The target was a cupin type-2 domain-containing protein from Bacillota: MAFIEPNPIQATNKADGNGTITIVKLLTPAELDGKCDMYAKVIIPPLCSIGVHEHHGNTETYHILSGTALYNDNGQEVTIGAGTTTFCPDGEKHGIANPSKTEDLVFMALIIKK

The starting binder was a nanobody: DVQLVESGGGLVQAGGSLRLSCAASGFVPGISSEYWGRQAPGKGREWVSGISDDSEIIAYASSVKGRFTISRDNAKNTLYLQMNNLKPEDTALYYCAKFVEGPYPKTYWGQGTQVTVSS

The predicted pose of the binder on its target:
Amino acid sequence: MAFIEPNPIQATNKADGNGTITIVKLLTPAELDGKCDMYAKVIIPPLCSIGVHEHHGNTETYHILSGTALYNDNGQEVTIGAGTTTFCPDGEKHGIANPSKTEDLVFMALIIKK
Amino acid sequence: DVQLVESGGGLVQAGGSLRLSCAASGFVPGISSEYWGRQAPGKGREWVSGISDDSEIIAYASSVKGRFTISRDNAKNTLYLQMNNLKPEDTALYYCAKFVEGPYPKTYWGQGTQVTVSS
Repeated sequence: MAFIEPNPIQATNKADGNGTITIVKLLTPAELDGKCDMYAKVIIPPLCSIGVHEHHGNTETYHILSGTALYNDNGQEVTIGAGTTTFCPDGEKHGIANPSKTEDLVFMALIIKK
Repeated sequence: DVQLVESGGGLVQAGGSLRLSCAASGFVPGISSEYWGRQAPGKGREWVSGISDDSEIIAYASSVKGRFTISRDNAKNTLYLQMNNLKPEDTALYYCAKFVEGPYPKTYWGQGTQVTVSS
């Protein structure tokens, strides 16, 4: 199958974050082939967030497409923008917030299984 | 250049209340938002609540919803956090921040005020 229909879902208070975000899953479990837990585009509306959470048995990469993120790297906060790639190793913690009131934060998320 | 100074922290028993203030001085042009974060002993920083500069967008972490209320007083250039029904797990250094939008977005940070909740 060459073309995969995107599957948008909504998550409220993801990882004790704020508000409701959209996770547009780009691959089903079939295409993930037991190698990855998720490949998605994530949309975080103004002042919404994914709270700080720890990875167990997997890693997570964000690649920022647009907007500005306040990224939490193991408890340290940094402001990042489009073109930045983050990587959270297995056993470490991260979170991401949209501090803007005017624009969505949009990024790609990839969760690789160990 | 913006300076942020928090006040109103202290020691309180579980179930009690505190009101934190964050006074801003200085000026940076642009659209902004403000927020409260906290850092518990031996832990990393976490996002607690945010508010836009016109108070039209307000956000809370789920752990504080219904207990904490963020607000602004534009005339005093002051951000507030009303904390009710405090729990020992709310013990942390509470800091405010101001995010200024634009082609070169920037976050300004306060020093923090300590909140300690005894059981």

The site spanned several target strands, bearing Leu47, Leu70, Glu77 and Ala97, and the loops around Asn18 and Pro99 to Thr102. The nanobody met it with framework residues and all three binding loops, CDR1 to CDR3. Residues are numbered sequentially along each chain, without an antibody numbering scheme.

Every complex was predicted, and effects on binding were judged from those models, not measured. Each mutant was built on the best design so far, the incumbent, and compared with it.

## Mutant 1: position 50

The first mutant had phenylalanine in place of Gly50, a CDR2 residue that only grazed the target's Leu47. It came out far behind in the prediction. No reliable bound arrangement emerged, so there were no new contacts to explain the loss, and the starting design stayed.

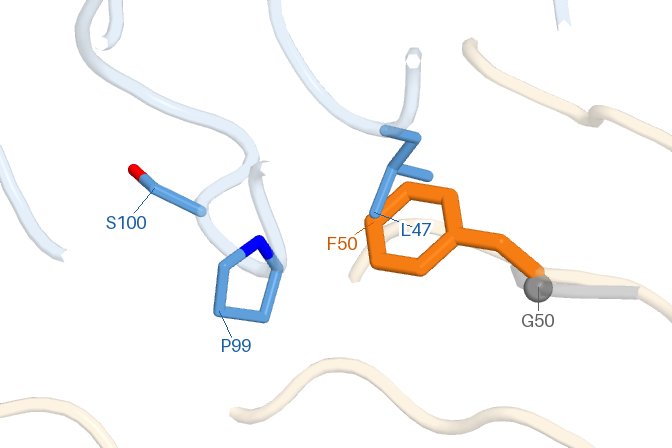
Phenylalanine (orange) in place of Gly50 (gray), overlaid on the earlier pose, with target Leu47, Pro99 and Ser100 (blue). Dashes in these pictures mark polar contacts in a single prediction; the text goes by what most predictions agree on, which may be fewer bonds.

## Mutant 2: positions 51, 53 and 105

Three substitutions came together: tyrosine in place of Ile51, glutamine in place of Asp53 and asparagine in place of Pro105. In CDR2, Ile51 had brushed the target's Leu47, and Asp53 had formed a salt bridge with its Lys101. In CDR3, Pro105 had just reached target Thr68.

This mutant also fell far behind in the prediction and could not be placed with confidence. Losing the charge pair was a plausible cause, but the trio could not single it out.

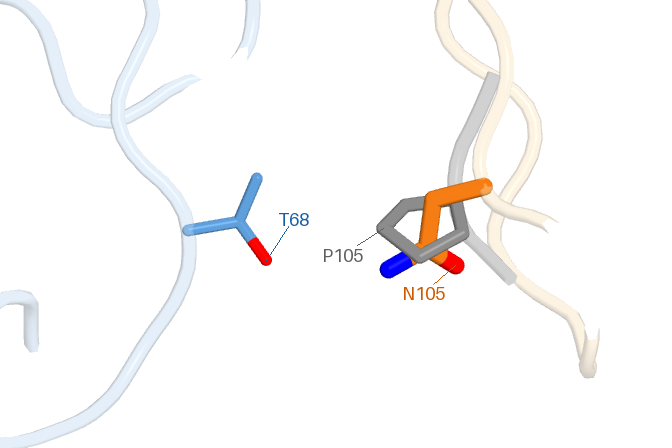
Asparagine in place of Pro105, overlaid on the earlier pose, with target Thr68.

## Mutant 3: positions 31, 57 and 106

Next came proline in place of Ile31, leucine in place of Ile57 and glutamate in place of Lys106, one in each CDR. Ile31 had rested against target Lys101 and Thr102, and Ile57 against target Leu47 and Lys101. Lys106 had no lasting contact.

The prediction put this mutant ahead, and all three substitutions were carried forward. Leu57 kept the same partners, Pro31 only skimmed target Lys101, and Glu106 made no stable contact. The binder's Glu101 also stopped leaning on target Thr102. These contacts did not explain the gain, and no one substitution could take the credit.

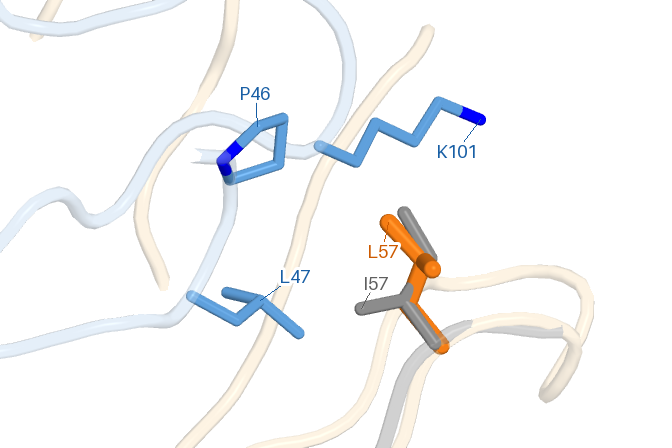
Leucine in place of Ile57, with target Pro46, Leu47 and Lys101.

## Mutant 4: position 101

Aspartate went in place of Glu101, a CDR3 residue that lay against target Ser100 and hydrogen-bonded to both it and the backbone of target Lys101. The mutant came out behind in the prediction. Asp101 kept only the hydrogen bond to Ser100, suggesting that the same charge on a shorter side chain lacked the necessary reach.

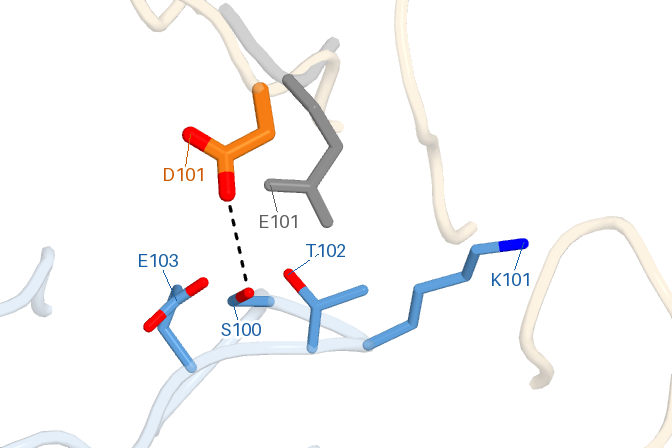
Aspartate in place of Glu101, with target Ser100, Lys101, Thr102 and Glu103.

## Mutant 5: position 100

This mutant carried isoleucine in place of Val100, a CDR3 residue with no persistent partner on the target. It finished ahead in the prediction and became the incumbent. Ile100 had no such partner either, so any benefit from its extra carbon was presumably indirect, perhaps through packing within the nanobody.

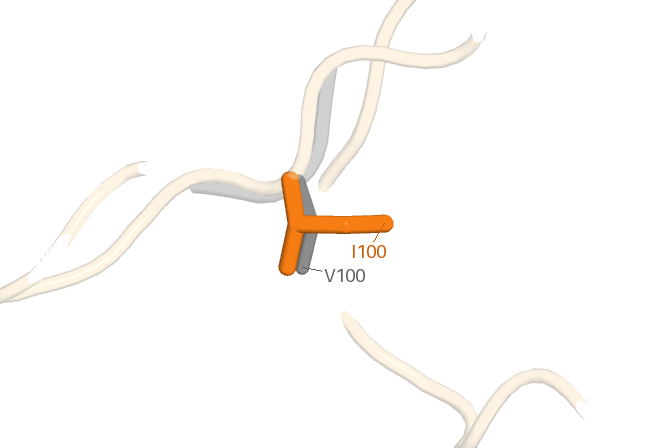
Isoleucine in place of Val100, with no target residue near enough to draw.

## Mutant 6: position 28

In CDR1, threonine went in place of Val28, which made no regular contact with the target. The two designs came out about level in the prediction, and valine stayed. Thr28 was likewise unengaged, so trading a methyl group for a hydroxyl probably mattered little there.

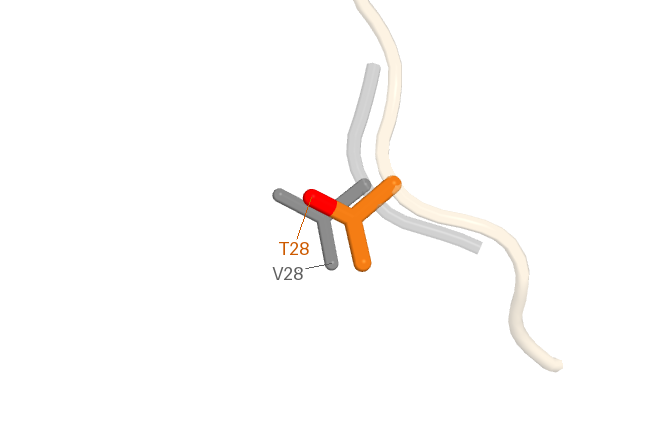
Threonine in place of Val28, with no target residue close enough to show.

## Mutant 7: position 53

Glutamine in place of Asp53 was now tried alone. The aspartate had nestled against target Lys101 and paired with its positive charge. The prediction left the mutant far behind. Neutral Gln53 hardly met the lysine, and although the binder's Asp54 gained a salt bridge to it, a charge next door apparently could not replace one at position 53.

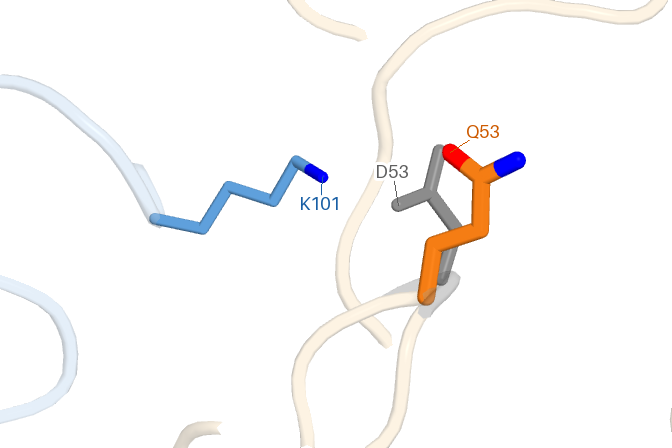
Glutamine in place of Asp53, with target Lys101.

## Mutant 8: position 101

Aspartate in place of Glu101 returned, this time beside Ile100. The glutamate still held target Ser100 and the backbone of target Lys101. Once more the mutant trailed in the prediction.

Asp101 hydrogen-bonded to target Ser100 and Thr102 but missed the backbone bond. Elsewhere, the binder's Asp54 gained a salt bridge to target Lys101, and Ala59 came away from target Leu47. Both aspartate mutants had lost the backbone bond and the packing against Ser100, which again pointed to side-chain length.

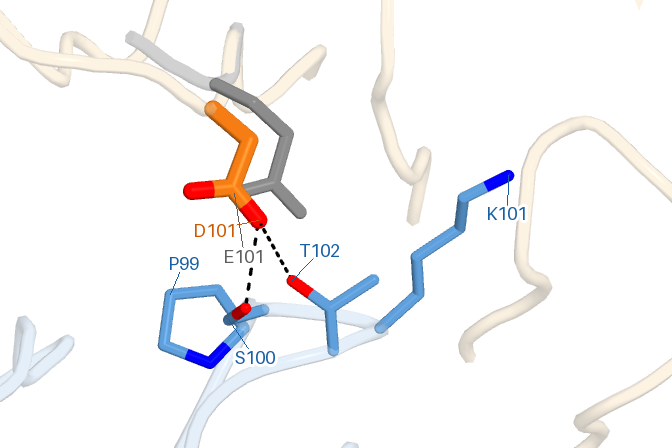
Aspartate in place of Glu101, with target Pro99, Ser100, Lys101 and Thr102.

## Mutant 9: positions 57, 104 and 106

This mutant combined isoleucine in place of Leu57, valine in place of Tyr104 and lysine in place of Glu106. Only Leu57 had consistently touched the target, at Leu47 and Lys101.

The combination came out behind in the prediction. Ile57 kept those partners, and the two CDR3 positions remained unengaged. The binder's Trp47 shifted from target Asn18 to Leu70 and Ala97, while its Asp54 paired with target Lys101. None of this identified which substitution was responsible.

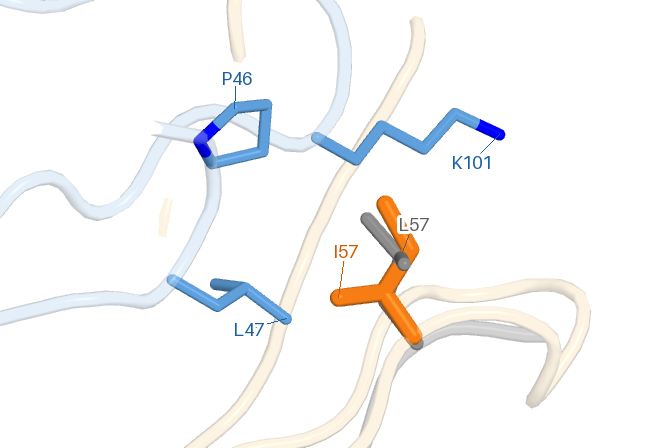
Isoleucine in place of Leu57, with target Pro46, Leu47 and Lys101.

## Mutant 10: position 99

Leucine went in place of Phe99, whose ring extended from CDR3 onto the target's Thr68, Pro99 and Ser100. The mutant landed far behind in the prediction, with no dependable model of the complex. Leucine is also hydrophobic, so the broad, flat shape of the ring was probably what this patch needed.

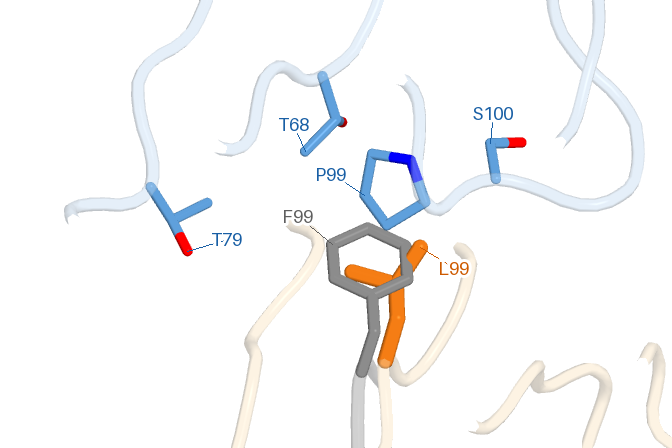
Leucine in place of Phe99, with target Thr68, Thr79, Pro99 and Ser100.

## Mutant 11: position 50

Tyrosine was tried in place of Gly50, which still made only glancing contact with target Leu47. This mutant came out far behind in the prediction, and its position on the target was uncertain. The hydroxyl-bearing ring may have been hard to accommodate, though there were no contacts to confirm that.

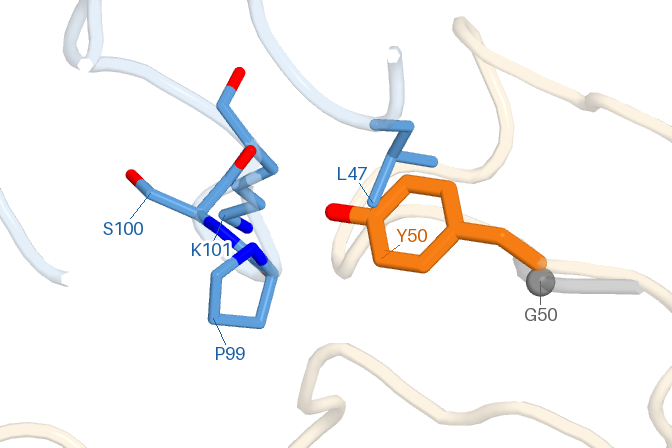
Tyrosine in place of Gly50, overlaid on the earlier pose, with target Leu47, Pro99, Ser100 and Lys101.

## Mutant 12: positions 29, 34 and 106

Leucine in place of Pro29 and aspartate in place of Glu34, both in CDR1, accompanied lysine in place of Glu106. None of the old residues had a stable contact with the target. The prediction placed the mutant behind. The new residues had none either, leaving the loss unexplained. Both mutants that restored Lys106 had trailed, but each carried other substitutions too.

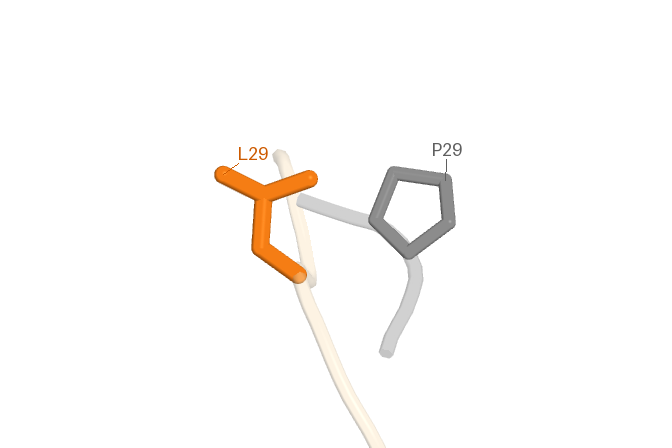
Leucine in place of Pro29, with no target residue within drawing range.

## Mutant 13: position 50

Phenylalanine in place of Gly50 came up again, now on a nanobody carrying Pro31, Leu57, Ile100 and Glu106. The glycine had scarcely reached target Leu47. This time the mutant came out ahead in the prediction and became the incumbent.

Phe50 lay against target Asn18, Leu47, Leu70 and Ala97. The binder's Trp47 moved from target Asn18 to Leu70 and Asn72, and its Tyr35 gained a hydrogen bond to target Glu77. The ring seemed to fill a largely hydrophobic space, where burying tyrosine's hydroxyl could have been costly. Since the same substitution had fared so poorly in the starting design, its benefit apparently depended on the intervening substitutions, although the contacts did not reveal how.

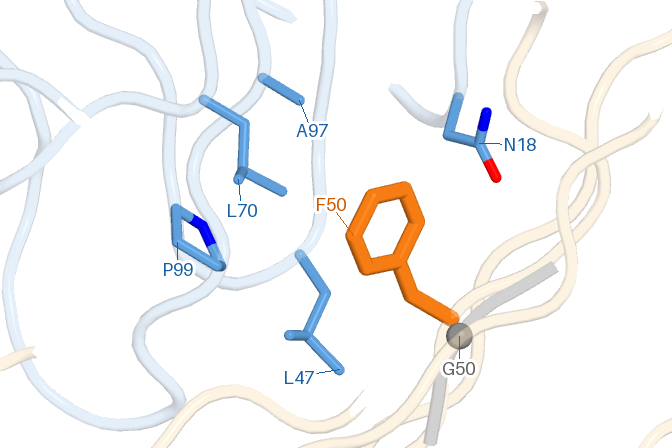
Phenylalanine in place of Gly50, with target Asn18, Leu47, Leu70, Ala97 and Pro99.

## Mutant 14: position 52

Further along CDR2, phenylalanine went in place of Ser52, which had sat against target Lys101. The mutant dropped far behind in the prediction.

Phe52 touched more of the target, reaching Leu47, Ser100 and Lys101. However, the binder's Phe50 lost target Ala97, Asp53 no longer packed against target Lys101, and Arg45 lost a salt bridge to target Glu77. The bulky ring probably unsettled the wider interface, despite a gained salt bridge from binder Asp54 to Lys101.

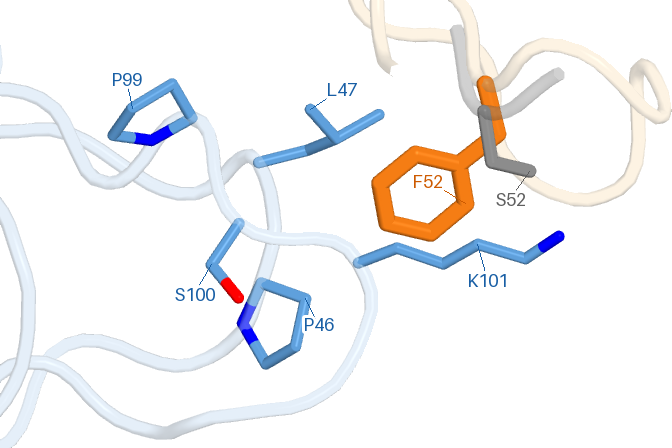
Phenylalanine in place of Ser52, with target Pro46, Leu47, Pro99, Ser100 and Lys101.

## Mutant 15: position 35

Arginine went in place of Tyr35, a CDR1 residue that leaned on target Leu70 and hydrogen-bonded to target Glu77. In the prediction, this mutant finished far behind.

Arg35 still touched Leu70 and formed a salt bridge with Glu77, and binder Asp54 paired with target Lys101. But the binder's Arg45 lost both its packing and its salt bridge with Glu77, and Phe50 lost target Ala97. The new arginine appeared to compete for a partner that was already well served.

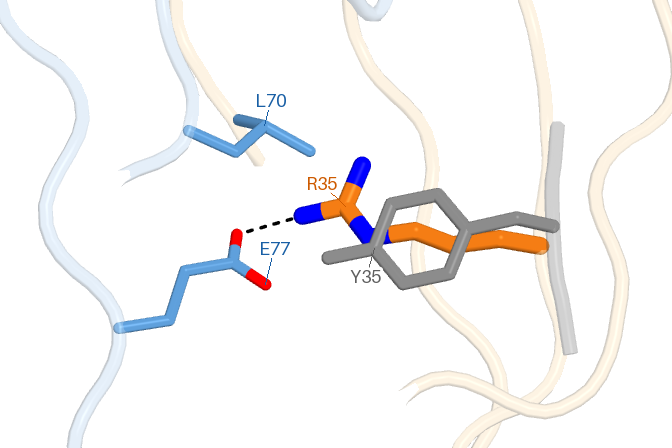
Arginine in place of Tyr35, with target Leu70 and Glu77.

## Mutant 16: position 31

This mutant had tryptophan in place of Pro31, which lightly touched target Lys101 from CDR1. It came out behind in the prediction. Trp31 rested on target Lys101 and Thr102, as the original isoleucine had, and binder Asp54 gained its salt bridge to Lys101. The added contact did not account for the loss; perhaps proline's rigid backbone suited the loop better.

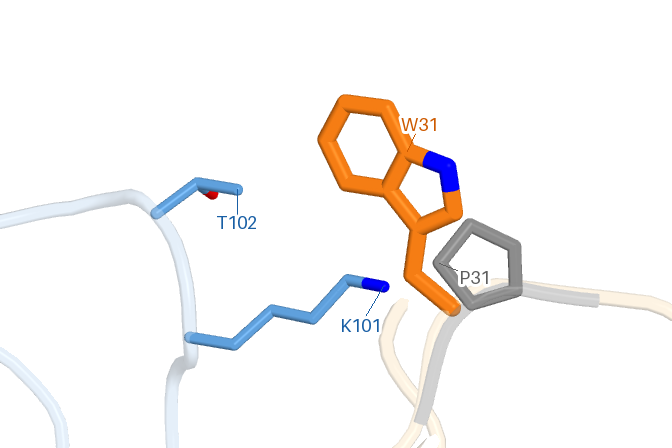
Tryptophan in place of Pro31, with target Lys101 and Thr102.

## Mutant 17: position 105

Lysine went in place of Pro105, a CDR3 residue that by now sat against target Thr68. The prediction put the mutant behind, and proline stayed. Lys105 touched the same threonine, so the cost may have come from added flexibility or charge.

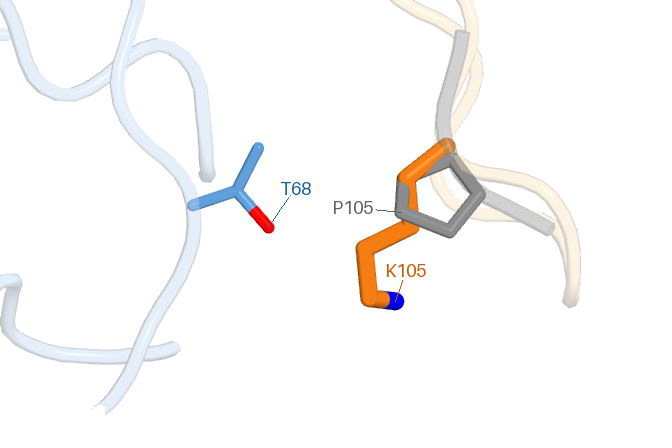
Lysine in place of Pro105, with target Thr68.

## What the predictions favored

The best design overall was mutant 13, which came out far ahead of the start in the prediction and had a confidently modelled interface. It carried Pro31, Phe50, Leu57, Ile100 and Glu106: DVQLVESGGGLVQAGGSLRLSCAASGFVPGPSSEYWGRQAPGKGREWVSFISDDSELIAYASSVKGRFTISRDNAKNTLYLQMNNLKPEDTALYYCAKFIEGPYPETYWGQGTQVTVSS

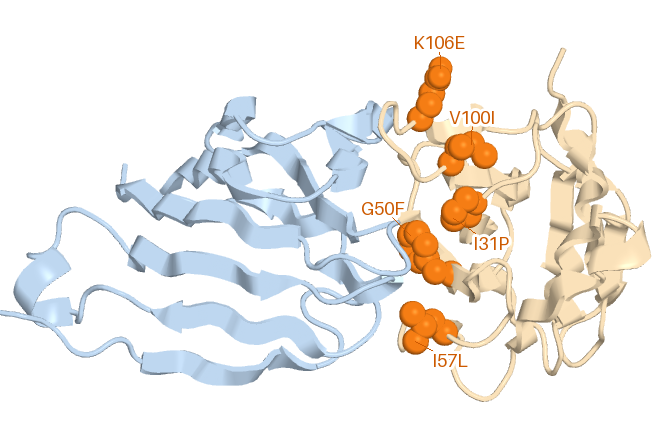
The final complex, with the target in pale blue, the binder in pale orange and the side chains that differ from the start as orange spheres.

The predictions favored a binder with aromatic rings over the target's hydrophobic surface. Trp47 and Phe50 shared target Leu70 and Ala97, with Phe50 also reaching Leu47, while Phe99 covered target Thr68 and Pro99. Phenylalanine at position 50 helped only in the later background, so it is best considered together with the other retained substitutions.

Around those rings, the preference was for precisely placed polar groups. Target Lys101 called for a negative charge at binder position 53 with a small residue at 52, and its backbone was reached by the longer acid, glutamate, at binder position 101. Target Glu77 was held by the binder's Tyr35, Arg45, Trp47, Tyr95 and Trp109. Binder residues 60 to 63, never varied, added hydrogen bonds to target Asn13, Asp16 and Asn18. Away from direct contact, isoleucine was preferred to valine at binder position 100.

The binder substitutions to avoid, by these predictions, were those that neutralized Asp53, shortened Glu101, removed the ring of Phe99, or put tyrosine at 50, a bulky ring at 52 or arginine at 35. The prolines at 31 and 105 also fared better than the larger residues tried there alone. New contacts tended to be favored only when the established salt bridges and packing around them largely survived.